The target was a bacterial protein containing a polymerase beta nucleotidyltransferase domain. Its site spanned strand, loop and helix surfaces, mixing exposed hydrophobic side chains with acidic ones.

Target sequence: MGINSVYDGGKEENYNMNIMPVSELIDKVEEICKANGVKRLDLFGSFATGTATDTSDIDFVVYGCEDILELEEALEEIPTLRKIDIFDYENIHNEFLLEDIKKYGKQIY

Starting binder, a 73-residue minibinder: MDFAEVAELLERIERGEGSYRENARELMSLLRRAGEANRSFLAFLASGSDYEEKRRYAKTAQKAANFVEREAQ

Structure prediction before any mutation:
């Protein structure tokens, strides 16, 4: 049983997959979005309003994305257990979401 | 309208459970009826209920709508 992994006896930082800092996660999302031709990236939701918990999804809006499914597949390569929600701005029709993004969204690039 | 029931239906659709076409028709029917009852629904949203819960439902609904649009093409 992996009891030794609970007590810090090793120097390997293998637990990064399960405890990746949010700032690092955002950086990785930005890199992948740029590589996929996304023209603009916003953070929104609880991480933008400062109400996120350890179990919160992290929400992004992408602008000028040609293939949202391909982008979602690329984002799955990030070694995190946190759910990443990506919304294609051109396909958002929900008035609550549009207002939330406008009021509280934070432009990453 | 029971928002927890709507969310549960949307999660089944997202996981690909059940009949995709029947689930999509049911969701579209719910959304059309909600549009006709929008004034009551907007009053609910304005009542000061949990903003985070409202966002959660709105995100789920938007994902389901996008899924239905893709399946209809």
């Amino acid at each position: 049983m992996g009891i030794n992994s609970v007590y810090d006896g090793g120097k390997e930082e293998n637990y990064n997959m399960n405890i990746m800092p949010v700032s690092e996660l955002i950086d990785k999302v930005e890199e992948i979005c740029k590589a996929n031709g996304v023209k603009r990236l916003d953070l929104f939701g609880s991480f933008a309003t400062g109400t996120a918990t350890d179990t919160s999804d992290i929400d992004f809006v992408v602008y000028g994305c040609e293939d949202i499914l391909e982008l979602e597949e690329a984002l799955e390569e990030i070694p995190t257990l946190r759910k990443i929600d990506i919304f294609d701005y051109e396909n958002i029709h929900n008035e609550f979401l549009l207002e939330d993004i406008k009021k509280y969204g934070k432009q990453i690039y | 309208m029971d928002f927890a029931e709507v969310a549960e239906l949307l999660e089944r659709i997202e996981r690909g459970e059940g009949s995709y076409r029947e689930n999509a028709r049911e969701l579209m029917s719910l959304l059309r009826r909600a549009g006709e009852a929008n004034r009551s629904f907007l009053a609910f949203l304005a009542s000061g209920s949990d903003y985070e819960e409202k966002r959660r439902y709105a995100k789920t609904a938007q994902k389901a709508a996008n899924f239905v649009e893709r399946e209809a093409q």

The binder engaged through its fourth helix. Its Tyr51, Lys54, Arg55 and Ala58 gathered around target Phe96, while its Lys59, Gln62 and Lys63 lay against target Phe87. All structures and binding outcomes here were computed predictions, not measurements.

In round 1, E52L+R55M was strongly disfavored by the calculation relative to the starting design. Binder Glu52 had hydrogen-bonded to target Thr51, and binder Arg55 had formed a salt bridge with target Asp100. Neither replacement could supply those polar interactions, and no reliable binding mode emerged, though the two effects could not be separated.

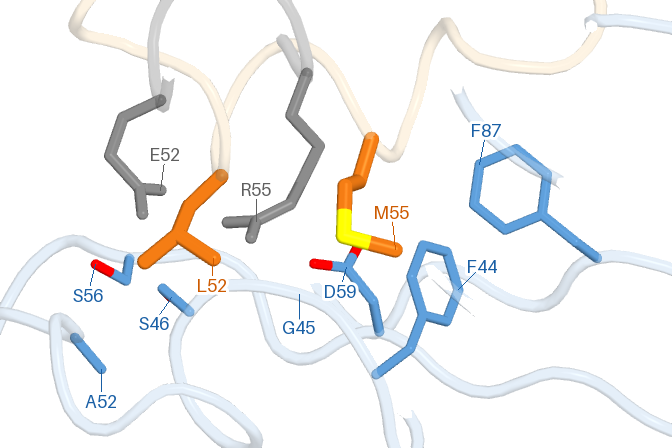
E52L+R55M on the earlier pose near target Gly45, Ser46 and Asp59, with old side chains gray, new ones orange and target residues blue. In every panel, a dashed line is a polar contact in that particular model; only those that persist from model to model count as bonds in the text.

Round 2 tested R55L alone, which was predicted to destabilize the complex. Besides pairing with target Asp100, the arginine had rested against target Gly45 and Phe96. Leucine is shorter and uncharged, and the binder's placement became uncertain, suggesting that hydrophobic packing was not enough here.

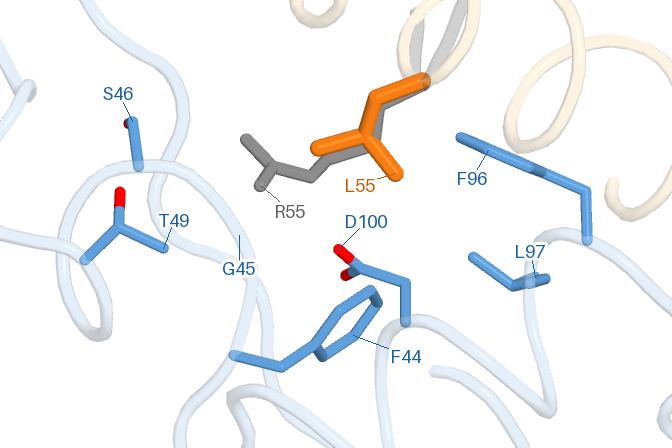
R55L with target Gly45, Phe96 and Asp100.

K59F, in round 3, was heavily disfavored. Binder Lys59 had touched target Phe87 and formed salt bridges with target Asp57, Asp59 and Asp85. A phenyl ring would leave that acidic cluster without a counter-charge, which may be why no dependable pose was found.

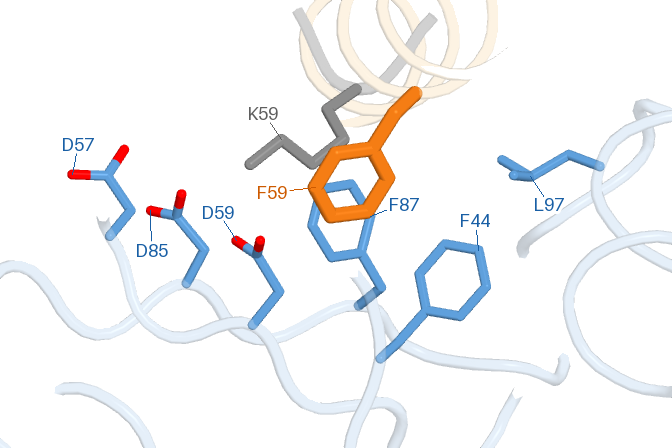
K59F among target Asp57, Asp59, Asp85 and Phe87.

Round 4 combined K59N+Q62M, and the calculation predicted a large destabilization, with no credible docking. Asparagine removed the lysine's charge. Binder Gln62 had hydrogen-bonded to the backbone of target Asn91, His93 and Asn94, which methionine, lacking an amide, could not reproduce. Either loss might have been responsible.

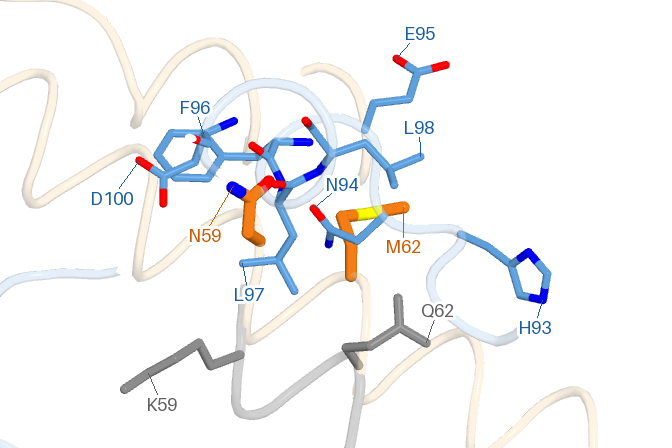
K59N+Q62M on the earlier pose, with target His93, Asn94 and Leu97.

In round 5, L30A was predicted to stabilize the complex and became the best design so far. This position in the binder's second helix had no lasting target contact as either residue. A salt bridge appeared elsewhere, between binder Glu14 and target Lys83, so any benefit was presumably indirect.

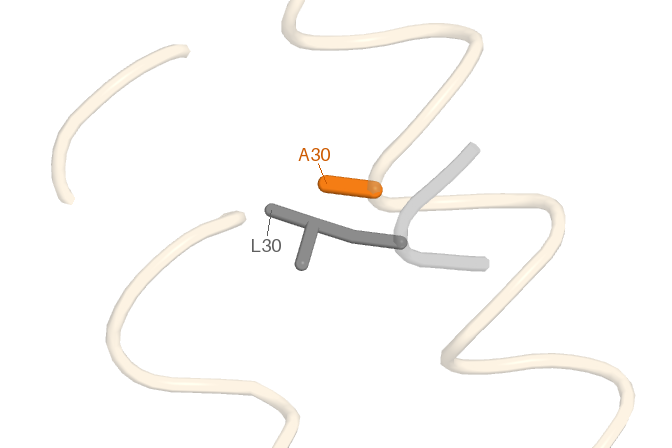
L30A, with the old binder laid onto the new pose and no target residue close enough to draw.

Round 6 added E36D+A61Y, which the calculation strongly favored, and both mutations were carried forward. Binder Ala61, in the fourth helix, had only grazed target Asn94, whereas tyrosine packed against it. Loop position 36 stayed clear of the target. The binder's third helix also joined in, placing Asn38, Phe41 and Leu42 against target His93, Asn94 and Glu95, respectively.

Meanwhile, binder Glu14 lost its salt bridge, Glu52 its hydrogen bond and Arg55 its contact with target Phe96. The broader coverage of the target loop plausibly outweighed these losses, but neither mutation was tested alone.

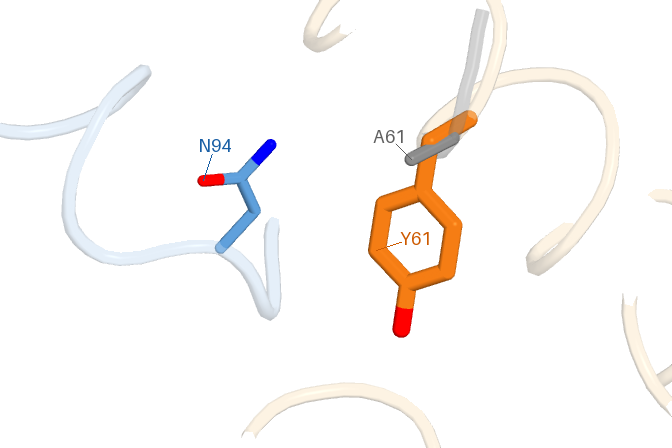
A61Y beside target Asn94.

E8R followed in round 7 and was predicted to destabilize the complex severely. Binder Glu8, in the first helix, had made no persistent target contact, yet reversing its charge left the pose unresolved. The contacts did not explain this.

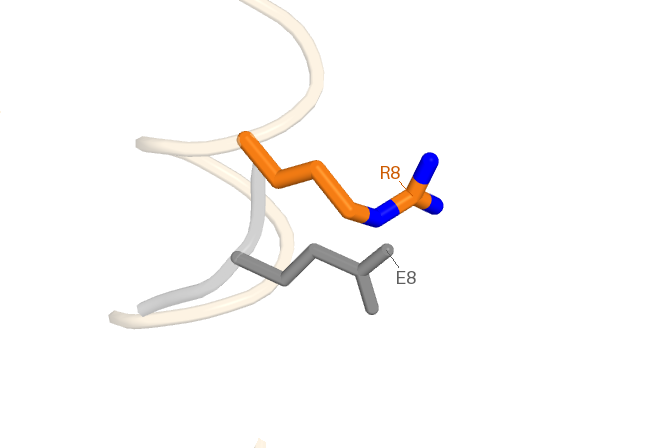
E8R on the earlier pose, with no target residue close enough to draw.

In round 8, E52D+R55E was sharply disfavored, and the binder found no convincing position. Its Glu52 had by then only brushed target Thr51, but its Arg55 still paired with target Asp100. Glutamate would turn that attraction into repulsion, the likelier cause, although the aspartate could also have contributed.

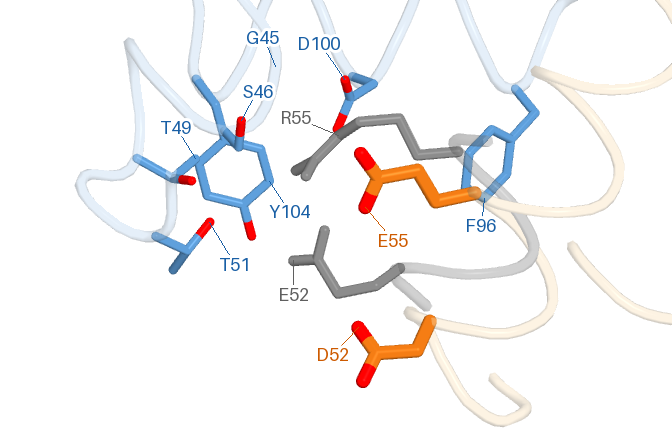
E52D+R55E on the earlier pose, near target Thr51, Phe96 and Asp100.

Round 9 introduced A7L, with a large predicted loss of stability for the complex. Neither side chain at this first-helix position steadily touched the target. However, binder Asn38 lost contact with target His93, and binder Lys63 lost a hydrogen bond to the backbone of target Ile86. The bulkier leucine may have disturbed the binder's own helix packing.

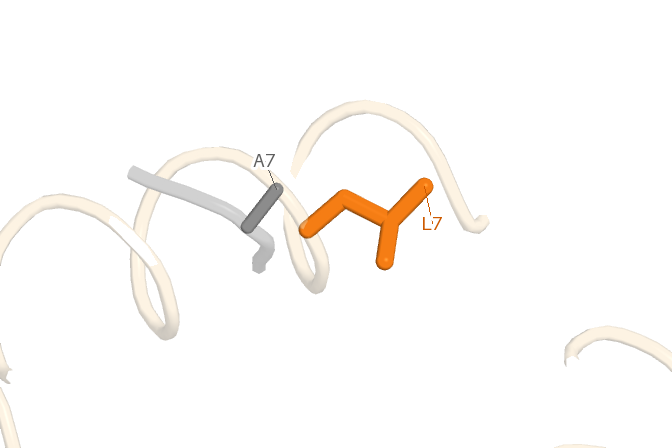
A7L, with no target residue close enough to draw.

The calculation strongly disfavored N38Q in round 10. Binder Asn38 had nestled against target His93, and the variant could not be placed reliably. Glutamine keeps the amide but adds a methylene, so the position appeared sensitive to length or shape.

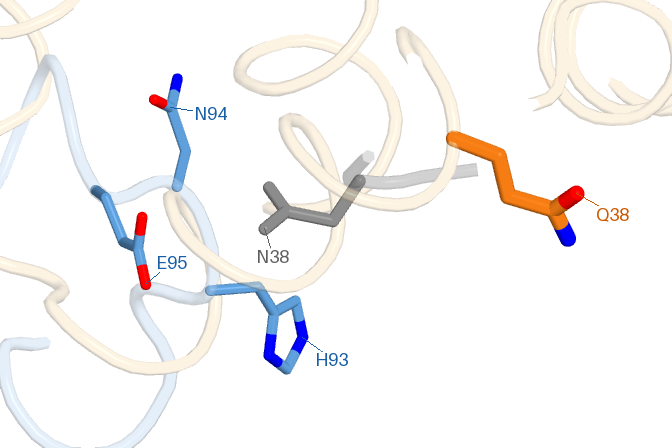
N38Q on the earlier pose, near target His93, Asn94 and Glu95.

In round 11, K63T was predicted to destabilize the complex greatly. Binder Lys63 had formed a salt bridge with target Glu72, hydrogen-bonded to the Ile86 backbone and lain against Phe87. Threonine, short and neutral, kept none of this. The binder shifted, and its Arg55 and Arg70 lost their packing against target Asp100 and Leu69, suggesting that the lysine helped hold the whole helix in place.

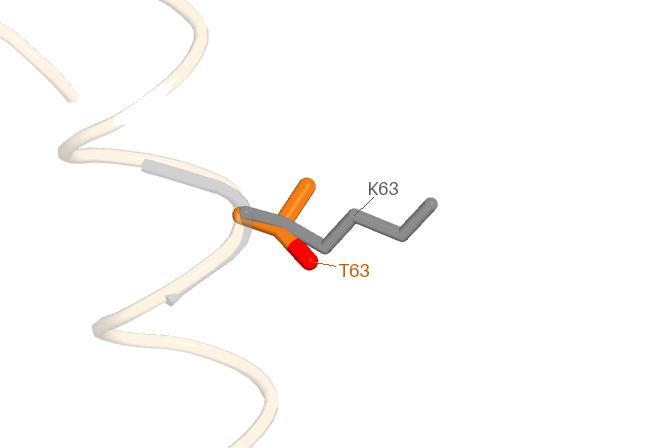
K63T, with the old binder laid onto the new pose and no target residue close enough to draw.

Round 12 paired E52L+E69G, which was heavily disfavored and gave no trustworthy pose. Binder Glu52 had only skimmed target Thr51, and binder Glu69 had no stable target contact, so lost contacts explained little. Glycine may have weakened the fourth helix, but its effect was not isolated.

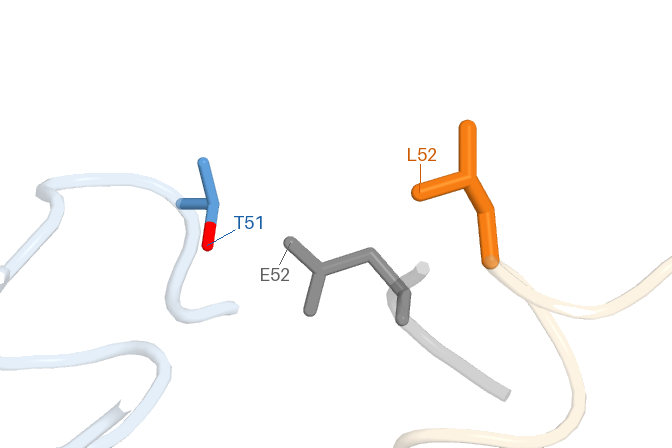
E52L on the earlier pose, beside target Thr51.

For K59H, in round 13, the prediction was a large destabilization, again without a well-defined pose. In the best design so far, binder Lys59 lay against target Phe44 and Phe87 and paired with target Asp59. Histidine, shorter and mostly neutral, probably could not supply the same reach or charge.

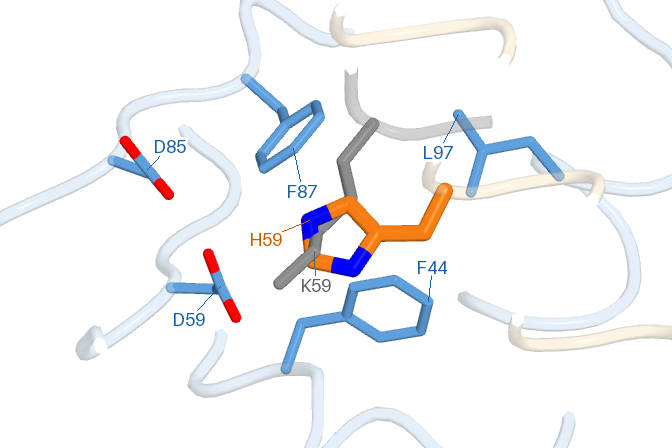
K59H among target Phe44, Asp59 and Phe87.

G48I, in round 14, was favored by the calculation and became the best design so far. Neither glycine nor isoleucine at this binder loop position made a sustained target contact. Isoleucine might have stiffened the loop leading into the fourth helix, but the contacts offered no explanation.

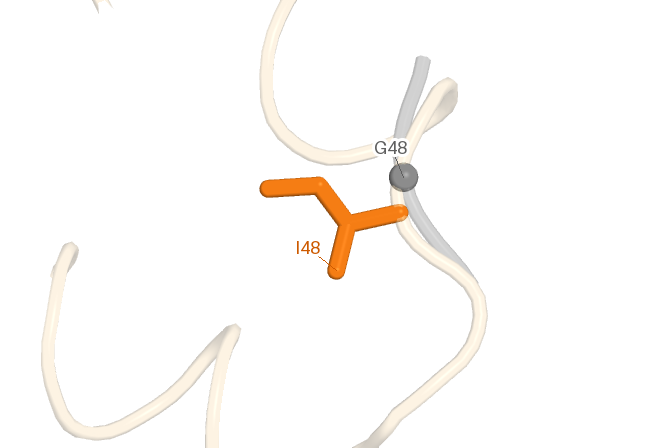
G48I, with no target residue close enough to draw.

Round 15 tried K59N alone, and it was predicted to destabilize the complex. Asparagine still touched target Phe87 but lost Phe44 and the salt bridge to target Asp59. Binder Lys63 gained contact with target Asp85, while binder Ala58 parted from target Leu97 and binder Asn66 lost its hydrogen bond to the target Asn91 backbone. Like the other replacements here, this pointed to a need for a long, positive side chain.

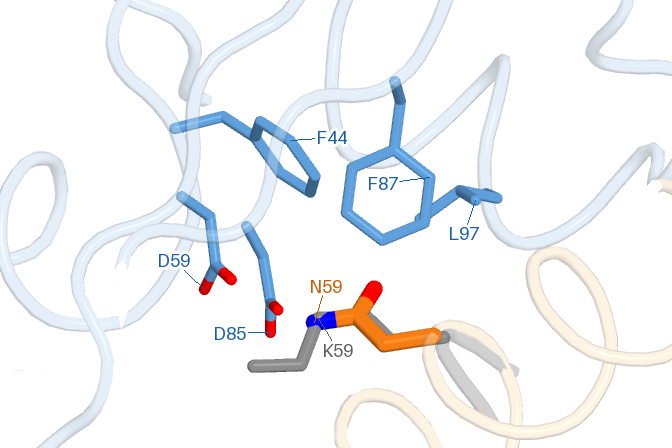
K59N among target Phe44, Asp59, Asp85 and Phe87.

In round 16, Q62F was strongly disfavored, leaving the binding mode in doubt. Binder Gln62 had fitted against target Phe87, Ile92 and Leu97 while hydrogen-bonding to the loop backbone. Despite those hydrophobic neighbors, phenylalanine was probably too bulky, and it would leave the backbone groups without a partner.

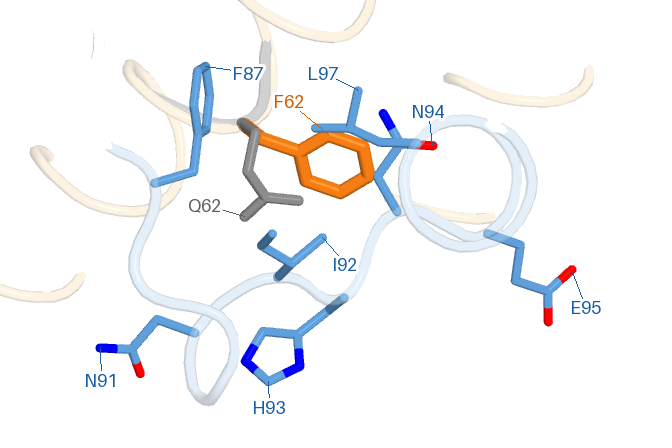
Q62F on the earlier pose, among target Phe87, Asn91, Ile92, His93, Asn94 and Leu97.

The calculation disfavored R55K in round 17. Lysine preserved the salt bridge and packing with target Asp100 but no longer touched target Gly45. Charge alone therefore seemed insufficient, with arginine's longer reach and flat guanidinium group apparently fitting better.

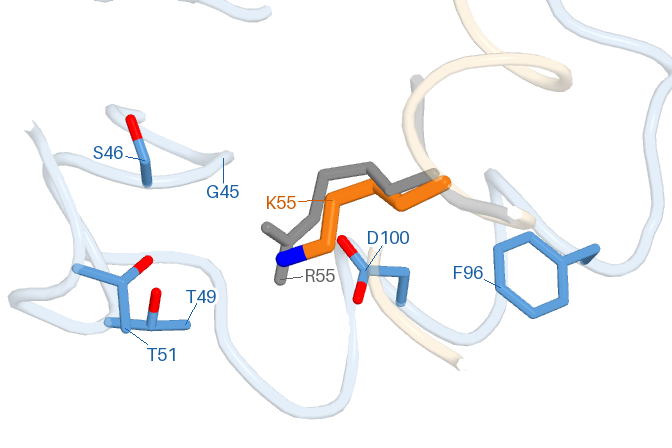
R55K near target Gly45, Phe96 and Asp100.

Round 18 brought F41M+E52L, predicted to destabilize the complex substantially. Binder Phe41 had leaned on target Asn94, and binder Glu52 had lightly touched target Thr49 and Thr51. With a flexible chain replacing the ring and a hydrophobe replacing the acid, no reliable pose remained. Every variant containing E52L was disfavored, but each carried another mutation, so its own cost stayed unknown.

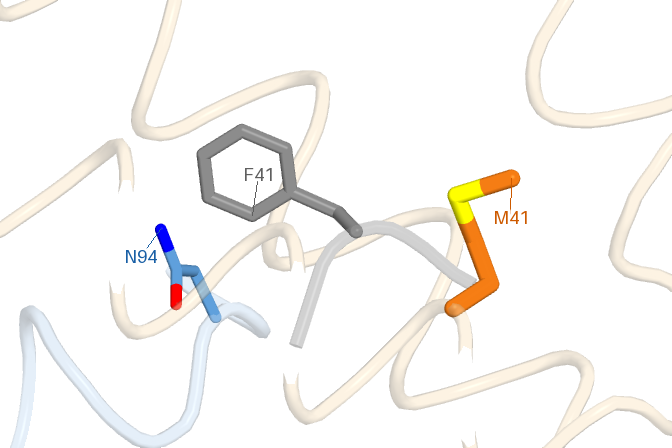
F41M on the earlier pose, beside target Asn94.

The best design overall was that of round 14, carrying L30A+E36D+G48I+A61Y. It had a confidently modelled interface and was strongly favored over the start.

Final sequence: MDFAEVAELLERIERGEGSYRENARELMSALRRAGDANRSFLAFLASISDYEEKRRYAKTYQKAANFVEREAQ

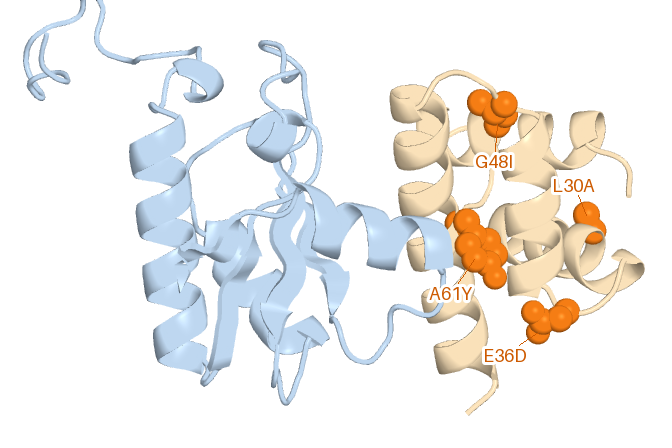
The final complex, with the target pale blue, the binder pale orange and the side chains that differ from the start as orange spheres.

Against this target, the predictions favored a helix presenting long, basic side chains to acidic residues: binder Arg55 to target Asp100, Lys59 to target Asp59, and Lys63 to target Glu72, with both lysines also lying against target Phe87. They favored glutamine at binder position 62, where an amide could bond to the target's loop backbone amid hydrophobic neighbors. Binder Tyr51, Lys54, Ala58 and Leu45 covered target Phe96, although these positions were never varied.

The favored design also covered target His93 to Glu95 with a compact Asn38, aromatic Phe41 and Tyr61, and hydrophobic Leu42. The predictions argued against neutralizing or shortening the basic side chains, putting an aromatic ring at binder position 59 or 62, or lengthening Asn38. Positions away from the interface also needed care, since mutations there moved predicted binding in both directions.